# Nanobody mutations against a bacterial response regulator

Target, a bacterial response regulator or one domain of it: MILAIVDDMIFRGKVEEAAKQMGTPLTIAADAEAALRPGQGWSRVLIDLNLSGGDVVAMIRRLREAHPDVPVVGYCSHVQQNLKTQALEAGCTTVLPRSAFVQQLPELLSVETPPNIPE

Starting binder, a 117-residue nanobody (VHH): QVQLVESGGGLVQAGDSLRLSCAASGRTFIVLELGWFRQAPGKERERVASIRVALDSTDYADSVKGRFTISRDNAKRTLYLQMNTLKPEDTAVYYCAAKTLNLWYYWGQGTQVTVSS

Predicted structure:
Amino acid sequence: MILAIVDDMIFRGKVEEAAKQMGTPLTIAADAEAALRPGQGWSRVLIDLNLSGGDVVAMIRRLREAHPDVPVVGYCSHVQQNLKTQALEAGCTTVLPRSAFVQQLPELLSVETPPNIPE
Amino acid sequence: QVQLVESGGGLVQAGDSLRLSCAASGRTFIVLELGWFRQAPGKERERVASIRVALDSTDYADSVKGRFTISRDNAKRTLYLQMNTLKPEDTAVYYCAAKTLNLWYYWGQGTQVTVSS
């Protein structure tokens, strides 16, 4: 199950449409509350770093504490380098510019089984 | 249609240097980490060196630290491994790999490095 934490209506619509076209199960939330529930198994978290209401950096820290190994992909404007750095330090796996996030939605919403090769 | 191709392997003497290259072709994809792995006969594949792309930070196995250097050229979509002061125990097939959102997903076919005494 992929979780998208997005409150902007335009980006929410883009993520929902891409997931529908691919048949990918998707949960959308306006904040990290859903991701912090015990026993919830997320395969991936997508998060808008410009969420309204609250401190997204603190939210990412809480996400990483609750899900140590889950990929967390943030996105923001390419000019927000300080926010990108803060998000990475807080535990984001990677941070994309908004344009790259939209372009890469098929990959962001694709969960493939890796080869059987130990890490 | 993503392909990773290693080159630069060969037979060298202990103390020599080699530089491995790994060229990526095909569609672009989200890369979290790039790495070099190696596998000697009868042993498990082990990580040699890696770059975390988002932080541009490097990590090395203890056995190669100070002798090997990982680097990349994003414009050429190429990953490098500079191997100095080679030892017989460095003999292995060397693989480049890319870690995606689905772990270490893309792998090259490997290039043989053999270090004689």

The target site combines helical residues (L88, Q104, E107, L108), strand residues (R44, V73, T94, L96), the loop residues P71 and T93, and a proline-rich tail running from S110 to E119. The starting binder's CDR1 lies against target Q104, E107, L108, T93 and T94, its CDR2 against L88 and T94, and its CDR3 against R44, V73, L108 and the tail. Numbering is sequential along each chain and follows no antibody scheme.

All structures and binding effects here are computed, not measured. Each round mutates the incumbent, the best binder so far, and its mutations carry forward only if they improve on it.

## Round 1: A54->V/N102->Q

In CDR2, A54 packs against target L88 and T94. In CDR3, N102 hydrogen-bonds to target R44 and the E112 backbone and contacts V111 and E112. The variant gives a predicted affinity loss. V54 keeps alanine's partners, but binder L55 loses target L88, and Q102 trades its contacts for a hydrogen bond to the target S110 backbone. Either change could be responsible.

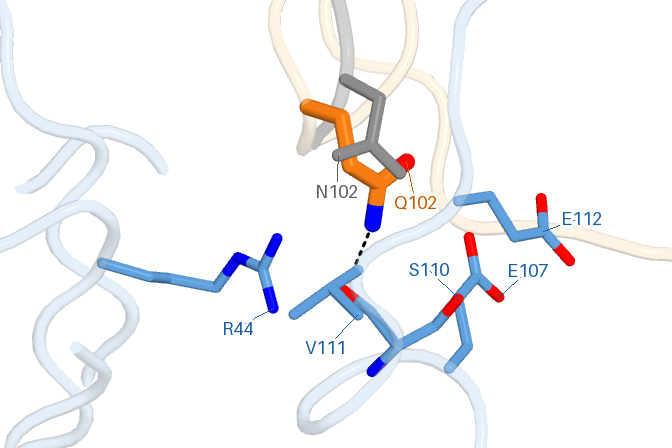
N102->Q, with the old side chain gray, the new one orange, and target residues including R44, S110 and E112 blue. Here and below, any dashes link polar atoms that lie close in one sampled model; the text follows the consensus of the predictions, so the two can differ.

## Round 2: I30->T/K99->Y

I30 in CDR1 rests on target Q104, E107 and L108, with a backbone hydrogen bond to E107. K99 in CDR3 has no stable target contact. Compared with the incumbent, the pair is predicted to reduce affinity sharply. No reliable complex emerges. Threonine may be too small and polar for this helical patch, though Y99 could also interfere.

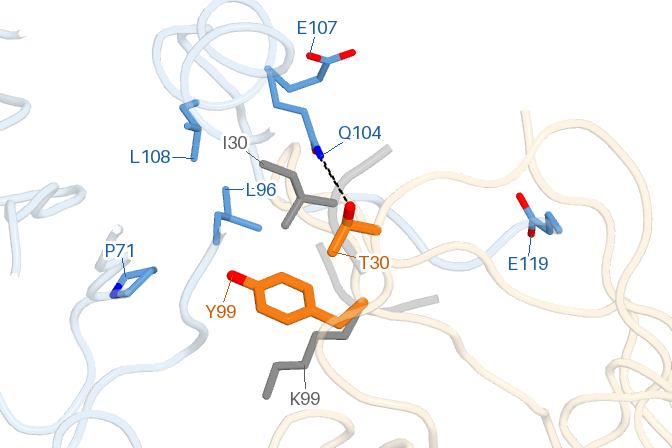
I30->T/K99->Y, with target Q104, E107 and L108.

## Round 3: F29->H/A54->Y

F29 in CDR1 only grazes target E107, while A54 sits against target L88 and T94. Once both mutations are in, expected affinity is much lower. The binder's placement becomes uncertain. Tyrosine may crowd a space that suits alanine, or histidine may unsettle CDR1.

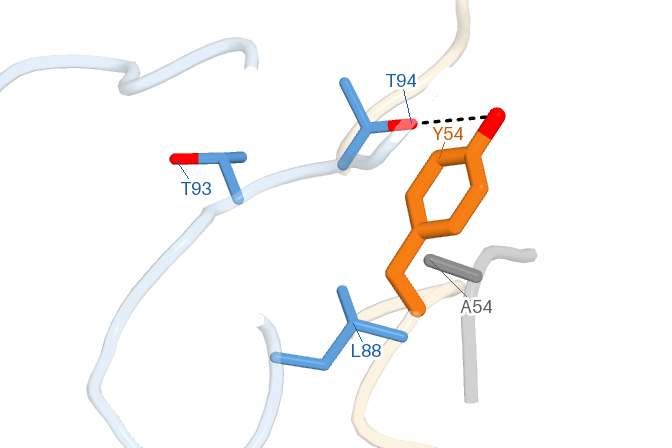
A54->Y, with target L88, T93 and T94.

## Round 4: I30->T/A54->V

I30 covers target Q104, E107 and L108, and A54 meets target L88 and T94. The result is a large predicted affinity loss, with no dependable binding mode. V54 still allowed a defined complex in round 1, so suspicion falls on T30, although it is not tested alone.

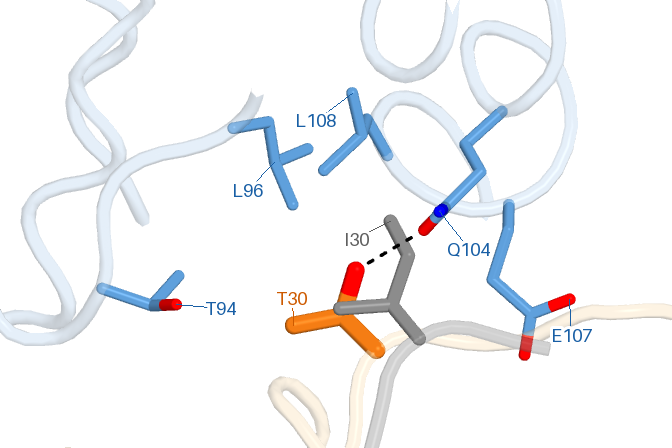
I30->T, with target L96, Q104, E107 and L108.

## Round 5: L101->A/N102->Y

L101 in CDR3 packs against target R44, V73 and L108, next to N102 and its hydrogen bonds to target R44 and E112. These mutations are predicted to weaken binding greatly. The complex cannot be modelled with confidence. Alanine removes nonpolar surface and tyrosine replaces a compact amide with a ring, either of which could dislodge the loop.

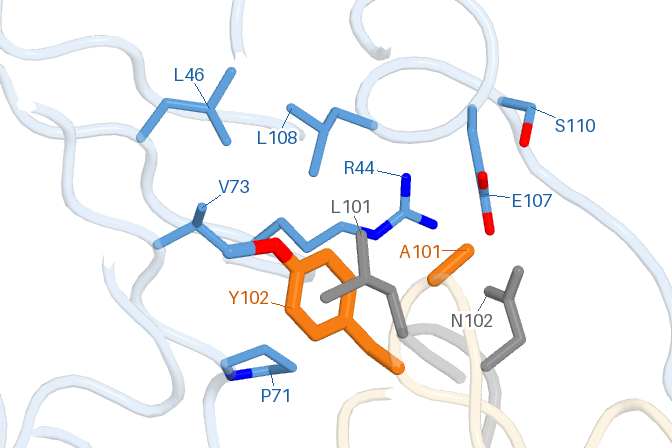
L101->A/N102->Y, with target R44, V73, L108 and S110.

## Round 6: L103->I

L103 in CDR3 makes no persistent contact with the target. With isoleucine in its place, computed affinity is much lower. No convincing pose remains, and lost side-chain contacts cannot explain why. Isoleucine branches closer to the backbone than leucine, which may restrict the shape CDR3 can take.

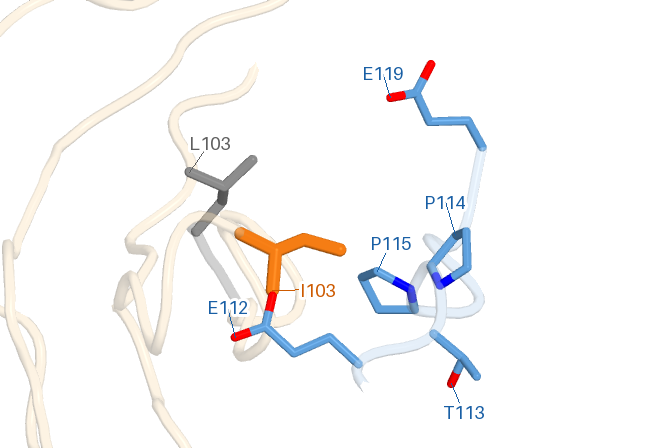
L103->I, with target E112, T113, P114 and P115.

## Round 7: L101->V/N102->Q

L101 lies against target R44, V73 and L108, and N102 links target R44 to the tail at V111 and E112. The variant gives a predicted affinity gain and becomes the incumbent.

V101 packs against target R44 and forms a backbone hydrogen bond to it. Q102 bonds to the target E107 backbone, and binder W104 picks up target E112. The shorter valine may let the loop settle differently against R44, but the gain belongs to the pair.

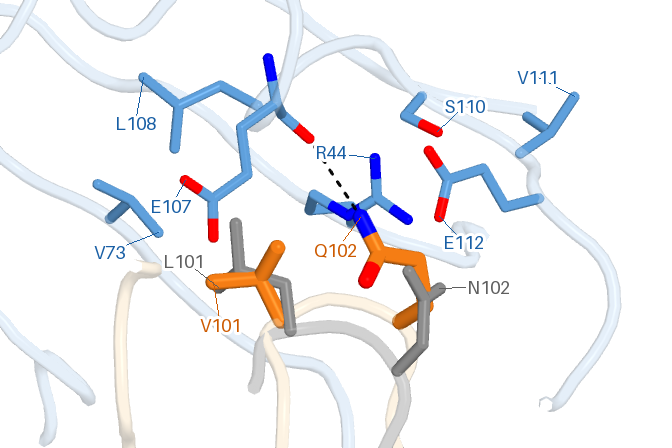
L101->V/N102->Q, with target R44, E107, L108 and E112.

## Round 8: L103->F

In the new incumbent, L103 rests against target P71. Phenylalanine here is predicted to reduce affinity sharply. The model finds no trustworthy arrangement. Together with round 6, this suggests that position 103 is sensitive to shape and that hydrophobicity alone is not enough.

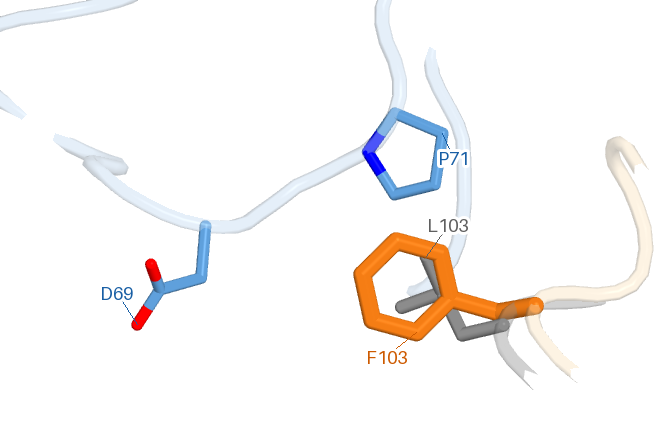
L103->F, with target D69 and P71.

## Round 9: Y105->M

Y105 in CDR3 contacted target E112, P114 and P115 at the start, but now only brushes P115. Once methionine is in the sequence, expected affinity is higher, and M105 carries forward.

M105 lies along target E112, T113 and P114, contacts that binder W104 gives up. Binder R45, in the framework, gains target I117, V101 gains target L108, and Q102 gains a hydrogen bond to target S110. A flexible nonpolar chain probably follows the tail better than a rigid ring does.

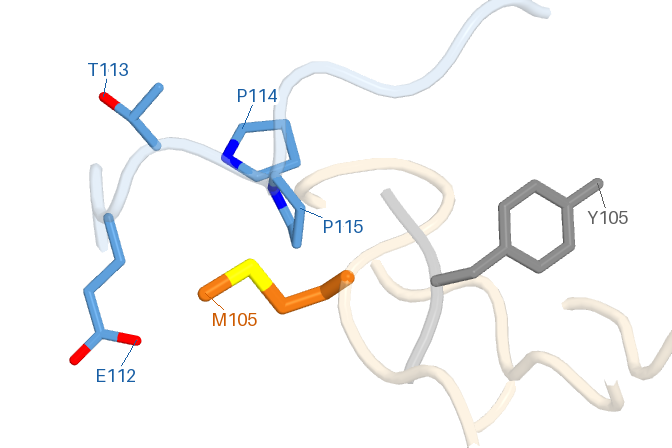
Y105->M, with target E112, T113, P114 and P115.

## Round 10: F29->I/V101->L

F29 is marginally in contact with target E107. V101 packs against target R44 and L108, with its backbone bonded to R44. This variant brings a predicted affinity loss. Both new residues keep the same contacts, which leaves the drop unexplained and shows that the R44 backbone bond does not require valine.

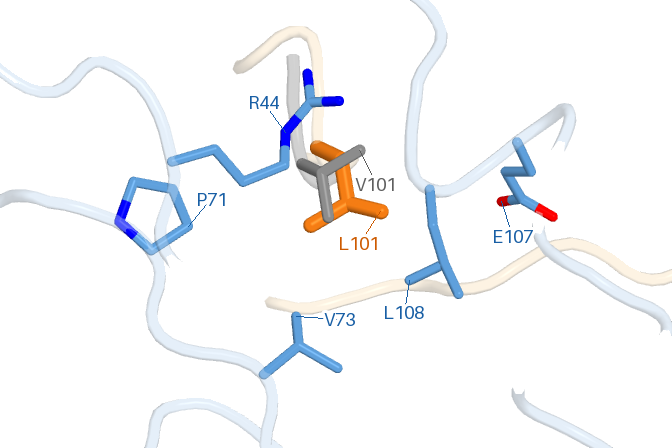
V101->L, with target R44, V73 and L108.

## Round 11: Q102->T/M105->W

Q102 hydrogen-bonds to the side chain and backbone of target S110, while M105 lines target E112, T113 and P114. Relative to the incumbent, the pair is predicted to bind far more weakly. No well-defined complex results. Threonine may lack the reach of an amide side chain, and tryptophan may be too bulky against the tail.

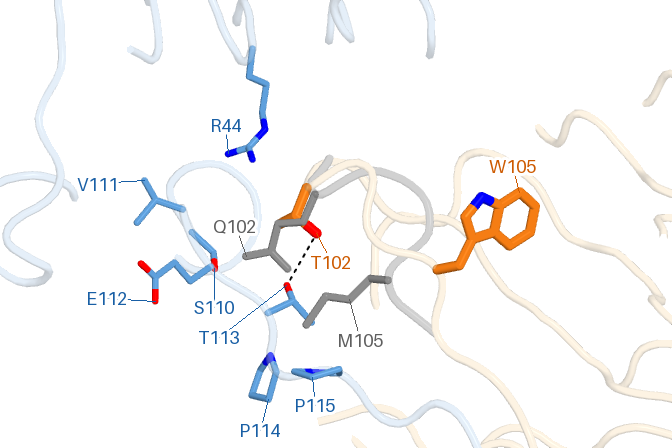
Q102->T/M105->W, with target S110, E112, T113 and P114.

## Round 12: I30->H

I30 still packs against target Q104, E107 and L108. With histidine there, modelled affinity is much lower, and the binder has no reliable placement. This single mutation shows that position 30 matters in the model. A flat, polar ring probably cannot replace aliphatic packing against the helix.

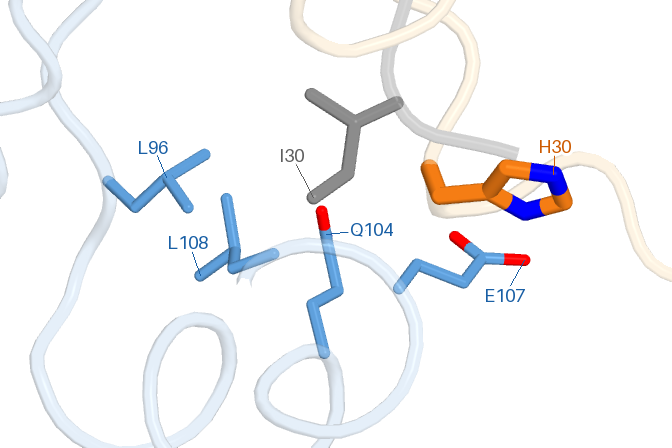
I30->H, with target L96, Q104, E107 and L108.

## Round 13: F29->Y/L32->Q

F29 skims target E107, and L32, also in CDR1, packs against target P71, T93 and T94. The outcome is a large predicted affinity loss. The pose is unresolved. Glutamine may be too polar for the proline ring and threonine methyl groups, though the added hydroxyl at 29 may contribute.

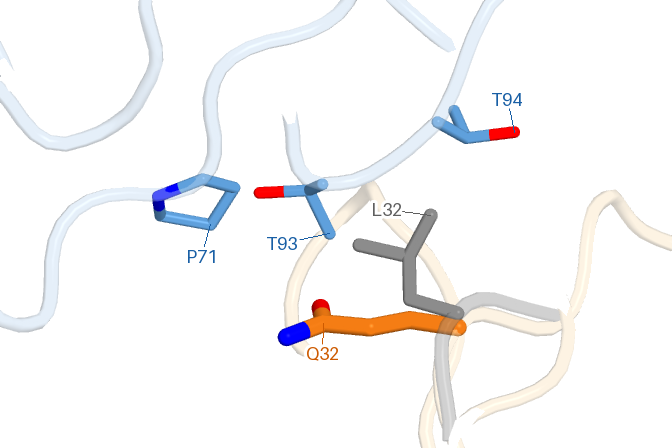
L32->Q, with target P71, T93 and T94.

## Round 14: F29->I/Q102->N

F29 has little contact with target E107, whereas Q102 is hydrogen-bonded to target S110. The mutations are predicted to reduce affinity sharply.

I29 packs against target E107, and binder R27 recovers the salt bridge to E107 that it had at the start. N102, however, only grazes target R44, S110 and E112. The new CDR1 contacts apparently do not offset the lost hydrogen bonds, or I29 carries a cost of its own.

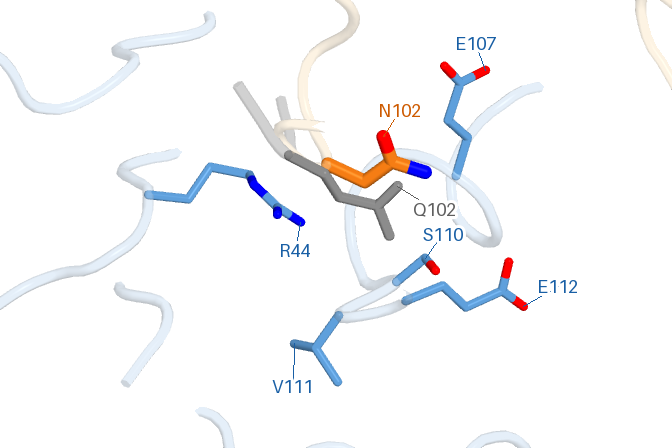
Q102->N, with target R44, S110 and E112.

## Round 15: F29->L/L32->Y

F29 sits at the edge of target E107, and L32 fits against target P71, T93 and T94. Once both are replaced, expected affinity is much lower. No credible complex is modelled. Tyrosine may overfill the leucine's space, but a change at 29 again prevents a clean reading.

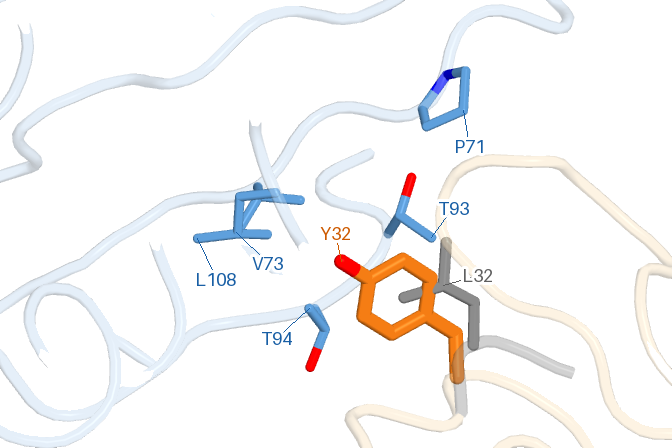
L32->Y, with target P71, V73, T93 and T94.

## Round 16: F29->L/R52->E

F29 and the CDR2 residue R52 make only glancing contacts, with target E107 and C92 respectively. The variant gives a large predicted affinity loss and an uncertain pose. Such light contacts do not account for this. F29 may support CDR1 from within, and the charge reversal at 52 may be unfavorable toward an acidic target.

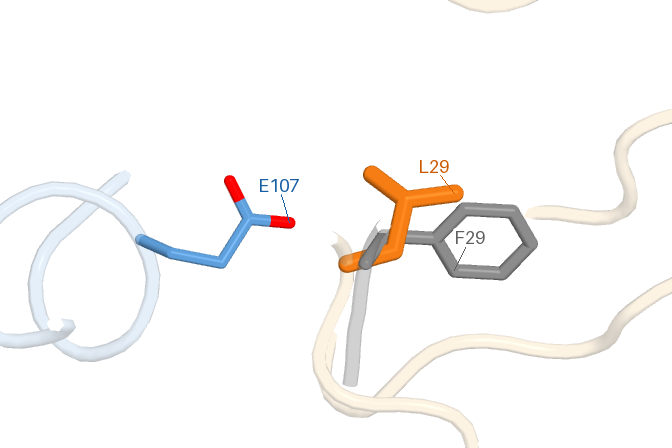
F29->L, with target E107.

## Round 17: Q102->N/L103->G

Q102 bonds to target S110, and L103 leans on target P71. Compared with the incumbent, the pair is predicted to enhance affinity, and both mutations are kept.

N102 hydrogen-bonds to target R44 and S110 and to the backbone of S110 and E112, while packing against V111 and E112. G103 just brushes target P114. Asparagine made none of these bonds in round 14, alongside I29 and L103. Glycine's backbone freedom may let it reach its partners, though G103 is not tested alone.

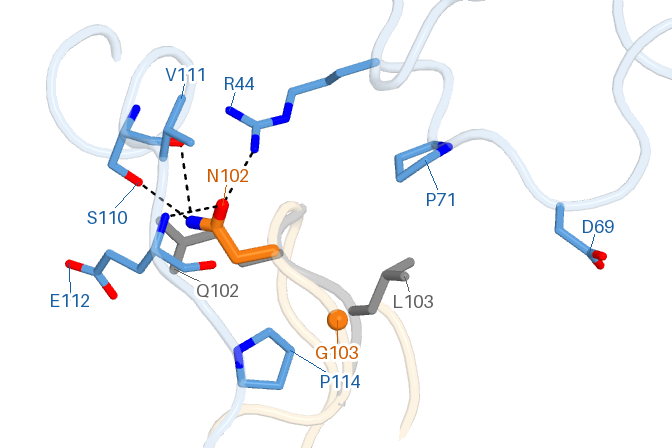
Q102->N/L103->G, with target R44, P71, S110 and E112.

## Round 18: I30->T/W104->E

I30 holds its place on target Q104, E107 and L108, while W104 in CDR3 lightly touches target P114 and P115. With these mutations, computed affinity is much lower. The complex again becomes indeterminate, as with every variant containing T30. Binder E104 might also be repelled by glutamates in the target's tail.

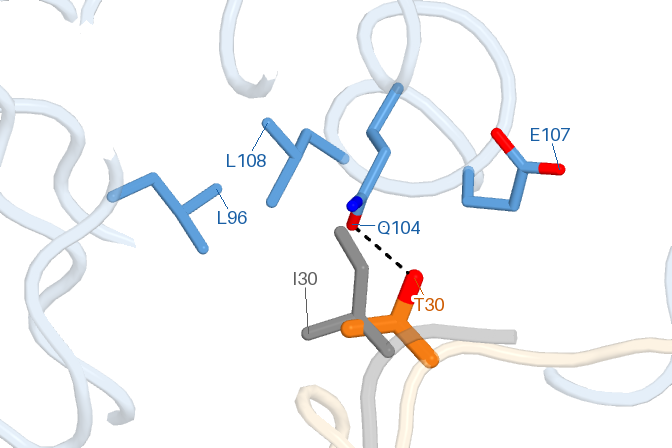
I30->T, with target Q104, E107 and L108.

## Round 19: M105->G

M105 packs along target E112, T113 and P114. Removing its side chain gives a predicted affinity loss. G105 scarcely contacts target P114 and P115, and binder N102 loses a hydrogen bond to target S110 along with its backbone bond and packing at E112. Methionine therefore seems both to cover the tail and to steady the neighboring polar contacts.

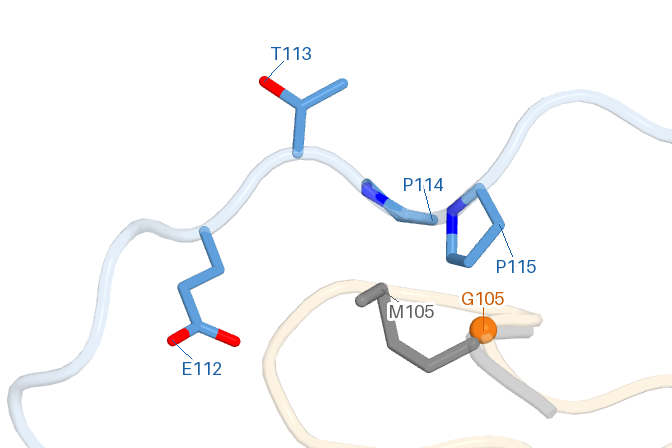
M105->G, with target E112, T113, P114 and P115.

## The resulting design

The best design is the round 17 variant: QVQLVESGGGLVQAGDSLRLSCAASGRTFIVLELGWFRQAPGKERERVASIRVALDSTDYADSVKGRFTISRDNAKRTLYLQMNTLKPEDTAVYYCAAKTVNGWMYWGQGTQVTVSS

It differs from the start by L101->V/L103->G/Y105->M, all in CDR3, with position 102 back at asparagine. Its predicted affinity is far higher than the starting binder's, and its interface is modelled with confidence.

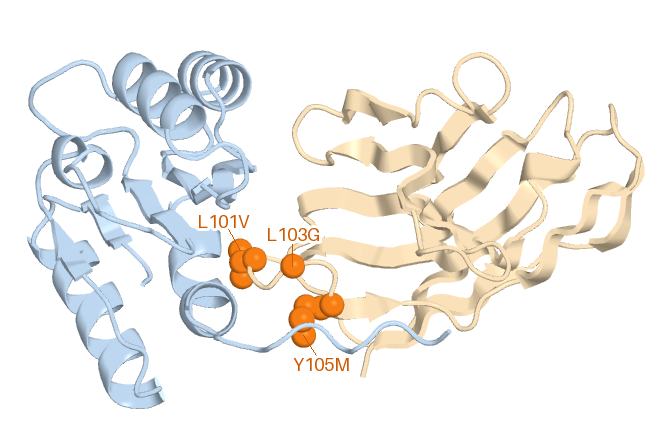
The whole final complex, with the target pale blue, the binder pale orange, and side chains that differ from the start as orange spheres.

## What this target wants from a binder

The predictions favor aliphatic packing from CDR1 and CDR2: I30 on target Q104, E107 and L108, L32 on target T93 and T94, and a small A54 with L55 at target L88. The evidence is firmest for I30, since 32 and 54 change only in pairs and 55 is untested.

In CDR3, they favor a compact V101 against target R44 and L108, and an amide at 102 that can hydrogen-bond to R44 and the start of the tail, best as N102 beside a flexible G103. A pliable, nonpolar M105 covers target E112 to P114. Framework R45 extends the interface to target I117 and P118.

The predictions argue against polar residues at 30, isoleucine or phenylalanine at 103, and removing the side chain at 105. Paired mutations also counsel against large rings at 32, 54, 102 and 105. F29 is best left alone: despite its slight target contact, every variant that replaces it is predicted to bind more weakly.